# A nanobody against a YorP family protein

Our target was a YorP family protein from Bacillaceae, and the sequence used may be just one domain of it. The site was a helical surface on which hydrophobic side chains lie among charged and polar ones.

The target sequence: MRVWIYGVGEKLIVNKKAKRYLPNAVDKEVRVIEQLTNGSFDYLVVDNVGNEYRVREVELDRLGDSTMTNNTERHKQLIEEIHNTYKIKNADYGNSFGDQFEEHGLLSAVIRLDDKMRRLKTLSKQEAQVKDESIRDTVLDLANYAIMTVMELDKQIKQ

The starting binder, a nanobody: QVQLQESGGGLVQAGGSLRLSCTYSGQTSGIRAMGWFRQAPGKERETVATILWFTGITQYADAVKGRFTISRDNAKDTVYLEMNSLKPEDTAVYYCASISLDPGDLLEFNWGQGTQVTVSS

Co-folded model of the target and the binder:
């Protein structure tokens, strides 16, 4: 599943991670002209003289950006991804997490968090088969259940 | 499926001790936690102690902390509840349960039949 951070028309800088295969593009200002859906590259970009490059997302920085700004935006994008996953699950299963938290308290949340942590420990001892996405998905599930746990704890305070 | 058999209940004087056993058998691959629960007459069933299946981390109800200990012996396929300094308020039917997750990540409880503990004054 491909998620693009940068939009068409956005102006960016090609960073040094592209040095190995695009050494003449490093440090150039470019503009996104296409978000790529297939293959190993994420964007088609163009420089100010019309040269086009295929780049991966990690090879681009925002204009005037610092490492801290990139990390802040990346963190925000992951929070939005978690929220979208929550919306889908809530539509499919309703508030079952909250119902079991009301009935069983923190125990219900601890069991779910432990299950995801156990799965992560198992995956860390084995090489990922075709994709590393099962580790990523497991960590995102863990984060979502932690957020949902705080949501339930906050209801008890506002009672 | 998982079968649970409680034992070790009985009559005991206040201040006494008792050890409950819950022997589990059958397909245990889905278990995430086991625990002891109790129900006094006219009251709802309440959590007494739980033990996470893979880590062994334990949790206790406030009313039993320092007096009760949950443990698991993998060689005997048994979870224990050691109850010390028993009080009349501990009188209840004690249930062993295994806790699993269904495909929707909802808790599923599998209950034993229970064993009576009576603590006399």
């Amino acid at each position: 599943m491909r998620v693009w951070i940068y939009g068409v028309g956005e102006k960016l800088i090609v960073n040094k991670k592209a040095k190995r295969y695009l050494p003449n593009a490093v440090d150039k200002e470019v503009r996104v002209i296409e978000q790529l859906t297939n293959g190993s590259f994420d964007y088609l970009v163009v420089d100010n003289v019309g040269n086009e490059y295929r780049v991966r997302e990690v090879e681009l920085d925002r204009l005037g950006d610092s490492t801290m700004t990139n990390n802040t935006e990346r963190h925000k994008q992951l929070i939005e991804e978690i929220h979208n996953t929550y919306k889908i699950k809530n539509a499919d299963y309703g508030n079952s997490f909250g119902d079991q938290f009301e009935e069983h308290g923190l125990l219900s949340a601890v069991i779910r968090l432990d299950d995801k942590m156990r799965r992560l420990k198992t995956l860390s001892k084995q090489e990922a088969q075709v994709k590393d996405e099962s580790i990523r998905d497991t960590v995102l599930d863990l984060a979502n259940y932690a957020i949902m746990t705080v949501m339930e704890l906050d209801k008890q305070i506002k009672q | 499926q998982v079968q649970l058999q409680e034992s070790g209940g009985g009559l005991v004087q206040a201040g006494g001790s008792l050890r409950l056993s819950c022997t589990y058998s059958g397909q245990t691959s889905g278990i995430r936690a086991m625990g002891w629960f109790r129900q006094a007459p006219g009251k709802e069933r309440e959590t007494v102690a739980t033990i996470l299946w893979f880590t062994g981390i334990t949790q206790y109800a406030d009313a039993v902390k320092g007096r009760f200990t949950i443990s698991r012996d993998n060689a005997k396929d048994t979870v224990y509840l050691e109850m010390n300094s028993l009080k009349p308020e501990d009188t209840a039917v004690y249930y062993c349960a295994s806790i699993s997750l269904d495909p929707g990540d909802l808790l599923e409880f599998n209950w034993g039949q229970g064993t009576q503990v009576t603590v006399s004054s």

Nothing here was made or tested in a laboratory, so every structure and every effect on binding is a prediction. Residues are numbered sequentially along each chain, without an antibody numbering scheme. A script chose the changes and applied them to the best design so far, which I'll call the current lead.

## Around the target's Y93 and I111

We began with T55->S + G104->L. The binder's T55, in CDR2, only grazed the target's D114, and its G104, in CDR3, hardly reached the target's Y93. The result was a tighter predicted binder, and it became the current lead.

S55 still only grazed D114, but L104 now rested against Y93, while the binder's L106 slipped away from the target's S96. Glycine has no side chain to offer an aromatic ring, so leucine plausibly added useful hydrophobic contact, though the changes were not tried separately.

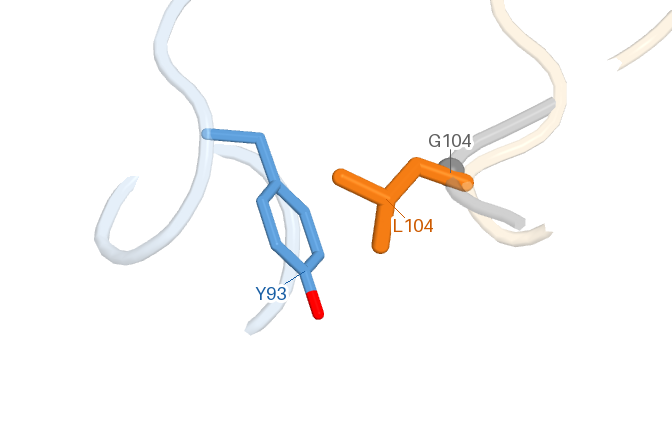
G104->L beside the target's Y93, with the old side chain in gray, the new one in orange and the target in blue. These views use one predicted model apiece and draw its polar contacts as dashes; the text goes by what most predictions agree on, which may be fewer bonds.

Next came L52->K + I99->F. In CDR2, L52 lay against the target's V110 and D114, and in CDR3, I99 leaned on its I111. When the pair was modeled, the complex was severely destabilized.

No reliable binding arrangement emerged, so there were no new contacts to inspect. Lysine may have brought charge too near V110, or phenylalanine may have crowded I111.

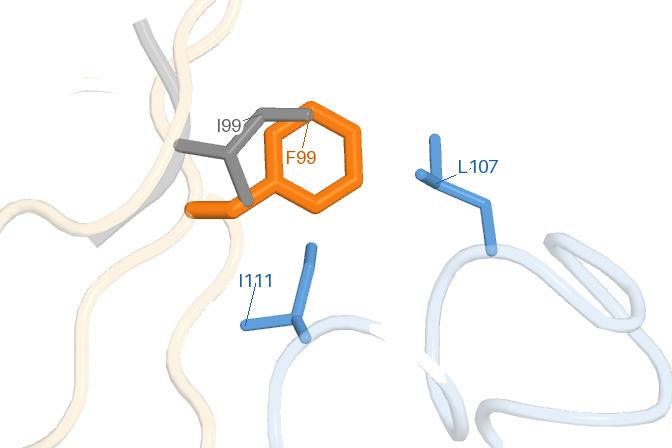
I99->F, with the target's L107 and I111.

Trial 3 was R32->I + L101->R. R32, in CDR1, touched the target's I111 and formed a salt bridge with D115, though it also sat near the like-charged R118. L101, in CDR3, nestled against the target's I111, R112 and D115. For predicted binding, the pair was detrimental.

I32 still touched I111 and D115, and R101 took over the salt bridge but gave up the leucine's packing. Despite some new contacts elsewhere, a relocated charge pair apparently could not replace that hydrophobic fit.

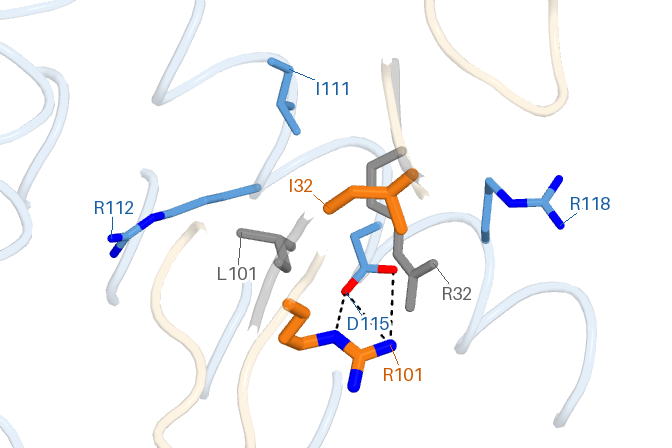
R32->I + L101->R, with the target's I111, R112, D115 and R118.

Then we returned to the leucine resting on the target's Y93, with L104->I. This design was predicted to bind about as tightly as the current lead, which stayed in place. Isoleucine met the same ring, suggesting that the exact branching mattered little here.

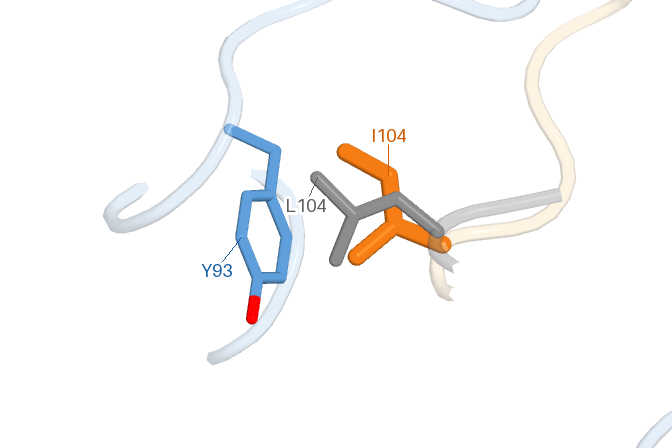
L104->I beside the target's Y93.

## CDR3 and CDR1 along the helices

Trial 5 combined D105->L + L107->I. The binder's D105 made a salt bridge with the target's K116, a hydrogen bond and close contact with Y145, and a backbone hydrogen bond to R112, while sitting near the like-charged D115. The binder's L107 lay against the target's Q100, S108 and I111, with a backbone hydrogen bond to Q100. Modeling these changes gave a less stable complex.

I107 kept the leucine's contacts and also reached the target's H104. L105 kept only the backbone bond, and the binder's L104 came off Y93. Losing the aspartate's polar partners seems the likelier cause, although neither change was isolated.

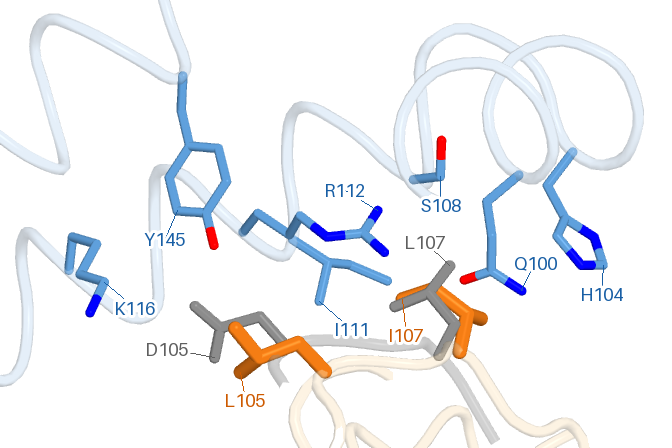
D105->L + L107->I, with the target's Q100, H104, S108, I111, R112, K116 and Y145.

R32->K revisited the arginine that touched the target's I111 and paired with D115. As far as predicted binding went, it was neutral, and it was not kept. Lysine preserved the packing and the salt bridge, so either long, positive side chain seemed to serve. It also avoided the close approach to the target's R118, with no evident benefit.

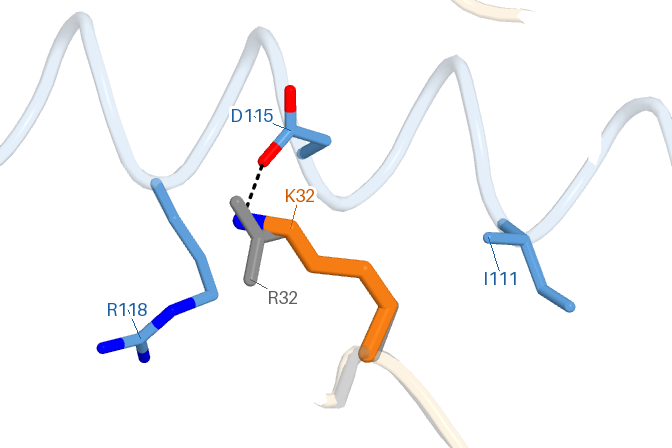
R32->K, with the target's I111, D115 and R118.

We moved on to L101->N + L106->N, both in CDR3. L101 sat against the target's I111, R112 and D115, whereas L106 merely brushed S96, Q100 and R112. The resulting design was expected to bind more loosely than the current lead.

N106 gained a hydrogen bond and packing with the target's Q100, but N101 lost any lasting hold, and the binder's D105 lost its salt bridge to K116. A short polar side chain was probably a poor substitute beside the hydrophobic I111.

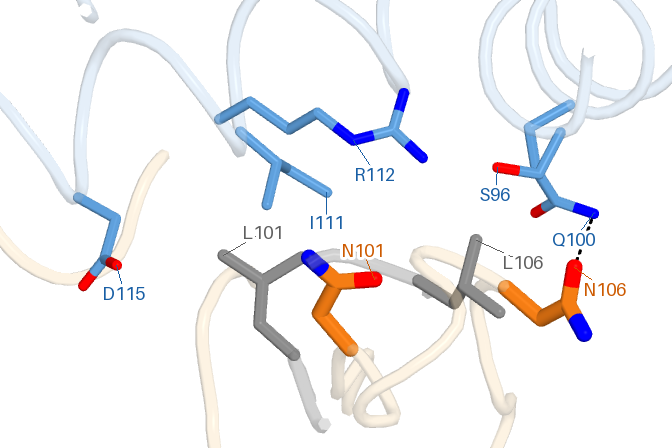
L101->N + L106->N, with the target's S96, Q100, I111, R112 and D115.

Trial 8 was L106->N + L107->W, replacing that loosely engaged leucine and its neighbor, which lay against the target's Q100, S108 and I111. In the model, the complex was greatly destabilized.

No dependable placement was found for the binder. Since N106 had been accommodated in the previous trial, I would suspect the tryptophan, which may be too bulky for a space that held leucine or isoleucine.

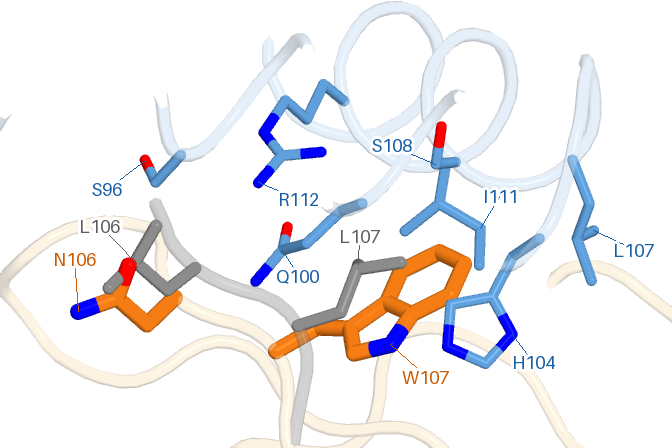
L106->N + L107->W, with the target's S96, Q100, H104, L107, S108, I111 and R112.

L101->A came next, shortening the side chain that met the target's I111, R112 and D115. The change was detrimental to predicted binding.

Alanine no longer held contact with the target, and the binder's D105 stopped packing against Y145. This trial isolated position 101, and it agreed with the arginine and asparagine designs: leucine seemed to supply both the reach and the hydrophobic surface needed there.

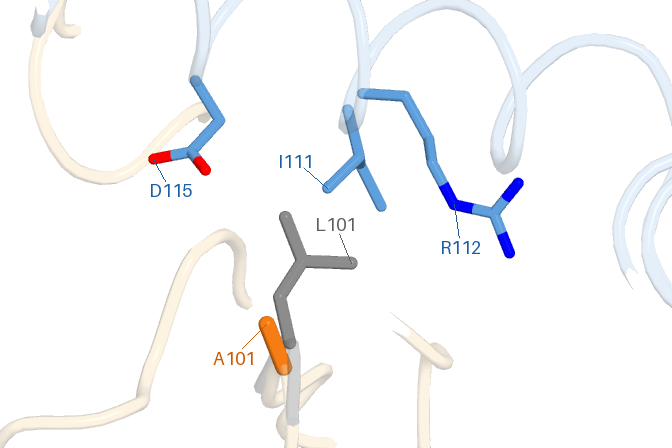
L101->A, with the target's I111, R112 and D115.

Then came A33->D, at a CDR1 alanine whose methyl group touched the target's I111. This was computed to be a far looser binder than the current lead.

The prediction yielded no trustworthy complex. Presumably the aspartate would have had to shed water and bury its charge against a hydrocarbon side chain, with nothing to compensate.

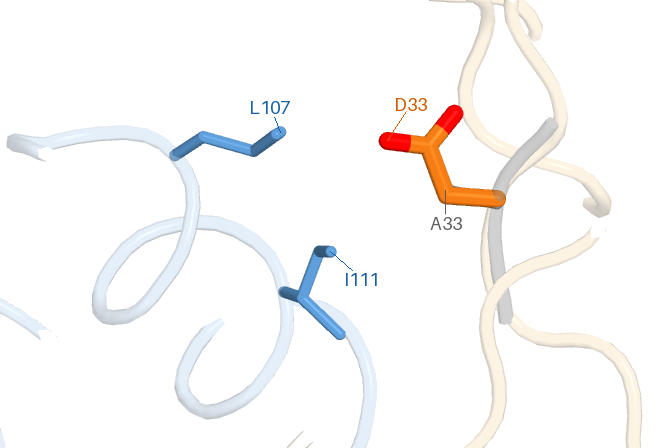
A33->D, with the target's L107 and I111.

## CDR2 and the target's L107 and D114

Trial 11 was W53->A, at a CDR2 tryptophan that made no persistent contact with the target. When it was modeled, the complex was stabilized, and this design became the current lead.

A53 itself only skimmed the target's D114, but its neighbors engaged more fully. The binder's L52 reached I111, and its F54 gained packing and a backbone hydrogen bond with D114. Removing the large ring probably let the loop settle closer to the helix.

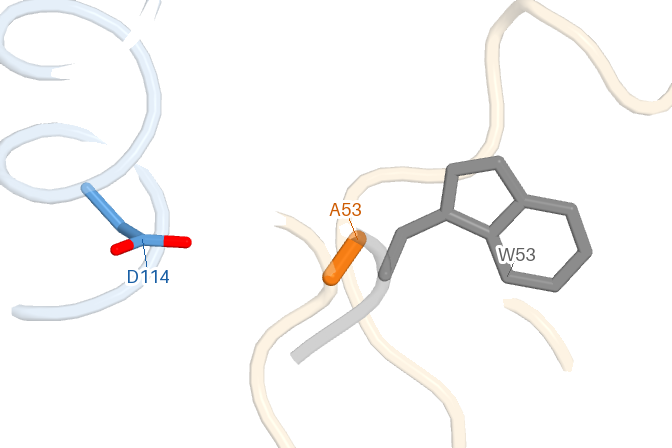
W53->A beside the target's D114.

Next was T50->A + S100->T. In CDR2, T50 touched the target's L107, while S100, in CDR3, had no regular partner on the target. The pair was beneficial for predicted binding and was carried into the current lead.

A50 still touched the target's L107, and the binder's Q59 now joined it there. T100 remained out of contact. A smaller, nonpolar residue at 50 may have suited that leucine better, but threonine might also have steadied CDR3, so the credit cannot be divided.

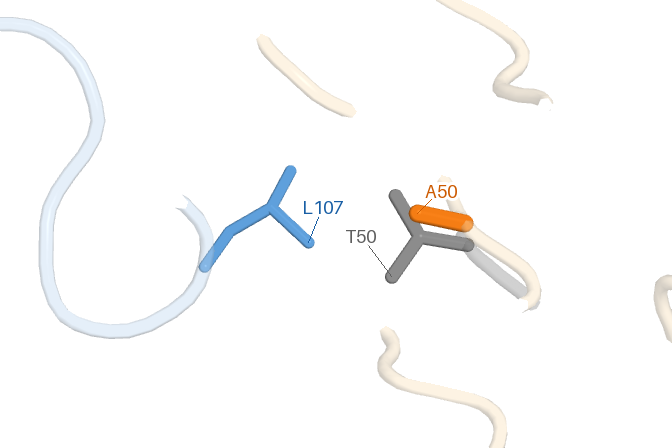
T50->A beside the target's L107.

F54->M replaced a ring that spread across the target's D114, M117, R118 and K121, at a position whose backbone hydrogen-bonded to D114. The outcome was a looser predicted binder than the current lead.

Methionine kept the backbone bond and most of the packing but missed K121, and the binder's L101 lost touch with R112. A broad, rigid ring likely covered those long target side chains better than a flexible chain could.

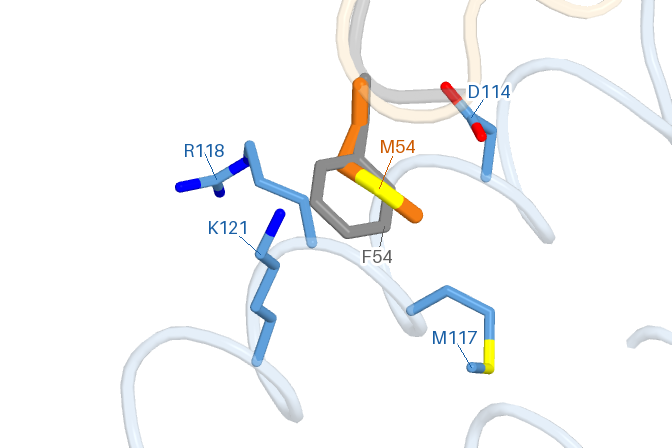
F54->M, with the target's D114, M117, R118 and K121.

## Across the loops, from the target's Y93 to D114

Trial 14 was T28->I + L104->R. T28, in CDR1, stood clear of the target, and L104 rested on its Y93. The modeled complex was essentially unaffected, and the current lead was retained.

I28 also stood clear, and R104 lay against Y93. Arginine's long stem and flat end can both sit on an aromatic ring, which may explain how it stood in for leucine.

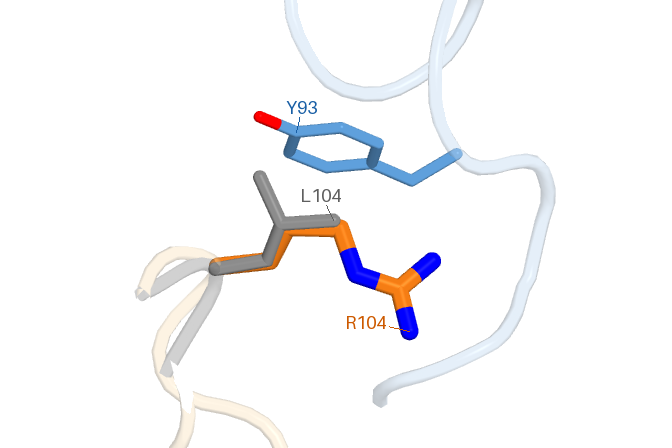
L104->R beside the target's Y93.

Then came S55->D + L107->I. By now, S55 hydrogen-bonded to the target's D114 through both backbone and side chain. The binder's L107 still met the target's Q100, S108 and I111. Together, the changes were highly detrimental to predicted binding.

D55 placed a negative charge beside D114, the serine's hydrogen bonds disappeared, and the binder's F54 lost its hold on D114 too. I107 kept the backbone bond to Q100 but shifted its packing from Q100 to R112. Repulsion at D114 is the natural suspect, though I107 had also appeared in another weakened design and may have contributed.

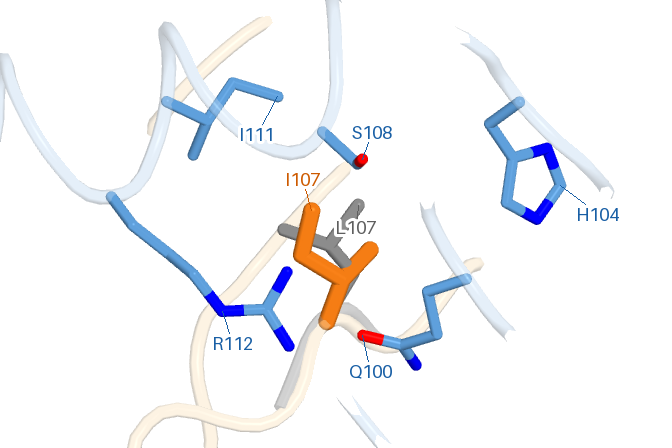
L107->I, with the target's Q100, H104, S108, I111 and R112.

Trial 16 was L52->R + L104->W. L52 sat against the target's V110, I111 and D114, and L104 against its Y93. This design was predicted to bind much more loosely than the current lead.

W104 still met Y93, although the binder's D105 moved near the like-charged D141 of the target. R52 kept V110 and formed a salt bridge with D114, but it lost I111, and the binder's F54 came away from D114 and M117. As with lysine earlier, a long, charged residue at 52 may have disrupted the seating of CDR2, though both came with a second change.

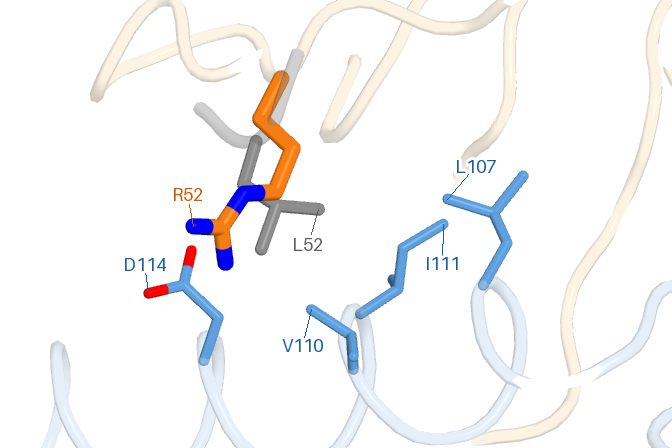
L52->R, with the target's L107, V110, I111 and D114.

## What this surface asks of a binder

The best design overall came from trial 12 and carried T50->A + W53->A + T55->S + S100->T + G104->L. It was predicted to bind far better than the starting nanobody, with moderate confidence in the modeled interface.

Its sequence: QVQLQESGGGLVQAGGSLRLSCTYSGQTSGIRAMGWFRQAPGKERETVAAILAFSGITQYADAVKGRFTISRDNAKDTVYLEMNSLKPEDTAVYYCASITLDPLDLLEFNWGQGTQVTVSS

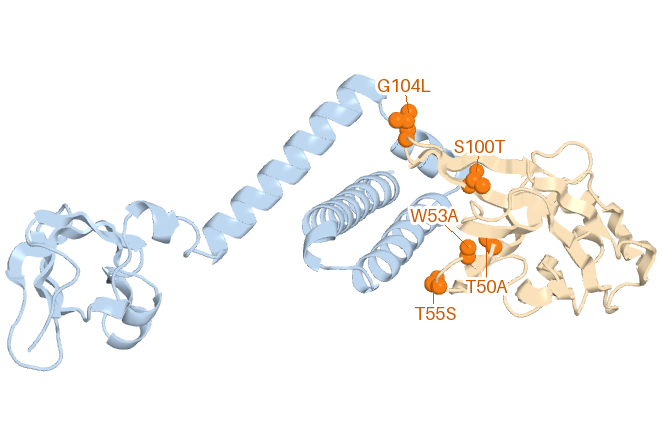
The final complex, with the target in pale blue, the binder in pale orange and side chains that differ from the start as orange spheres.

The predictions favored a close hydrophobic fit around the target's I111, supplied by the binder's small A33 and aliphatic L52, I99, L101 and L107. Around that core, they favored a positive side chain at binder position 32 for the target's D115, and aspartate at 105 for its K116 and Y145. Position 104 accepted leucine, isoleucine or arginine against the target's Y93.

In CDR2, they favored alanine at 53, the ring of F54 across the target's M117, R118 and K121, and a small hydrogen-bond donor at 55 facing D114. Alanine at 50 suited the target's L107, at least alongside T100.

They argued against charge at binder position 33 and against shortening L101. Less certainly, because the changes came in pairs, they disfavored charge at 52 or 101, aromatic bulk at 99 or 107, and an acid at 55. On this surface, a new salt bridge did not make up for lost packing in the models.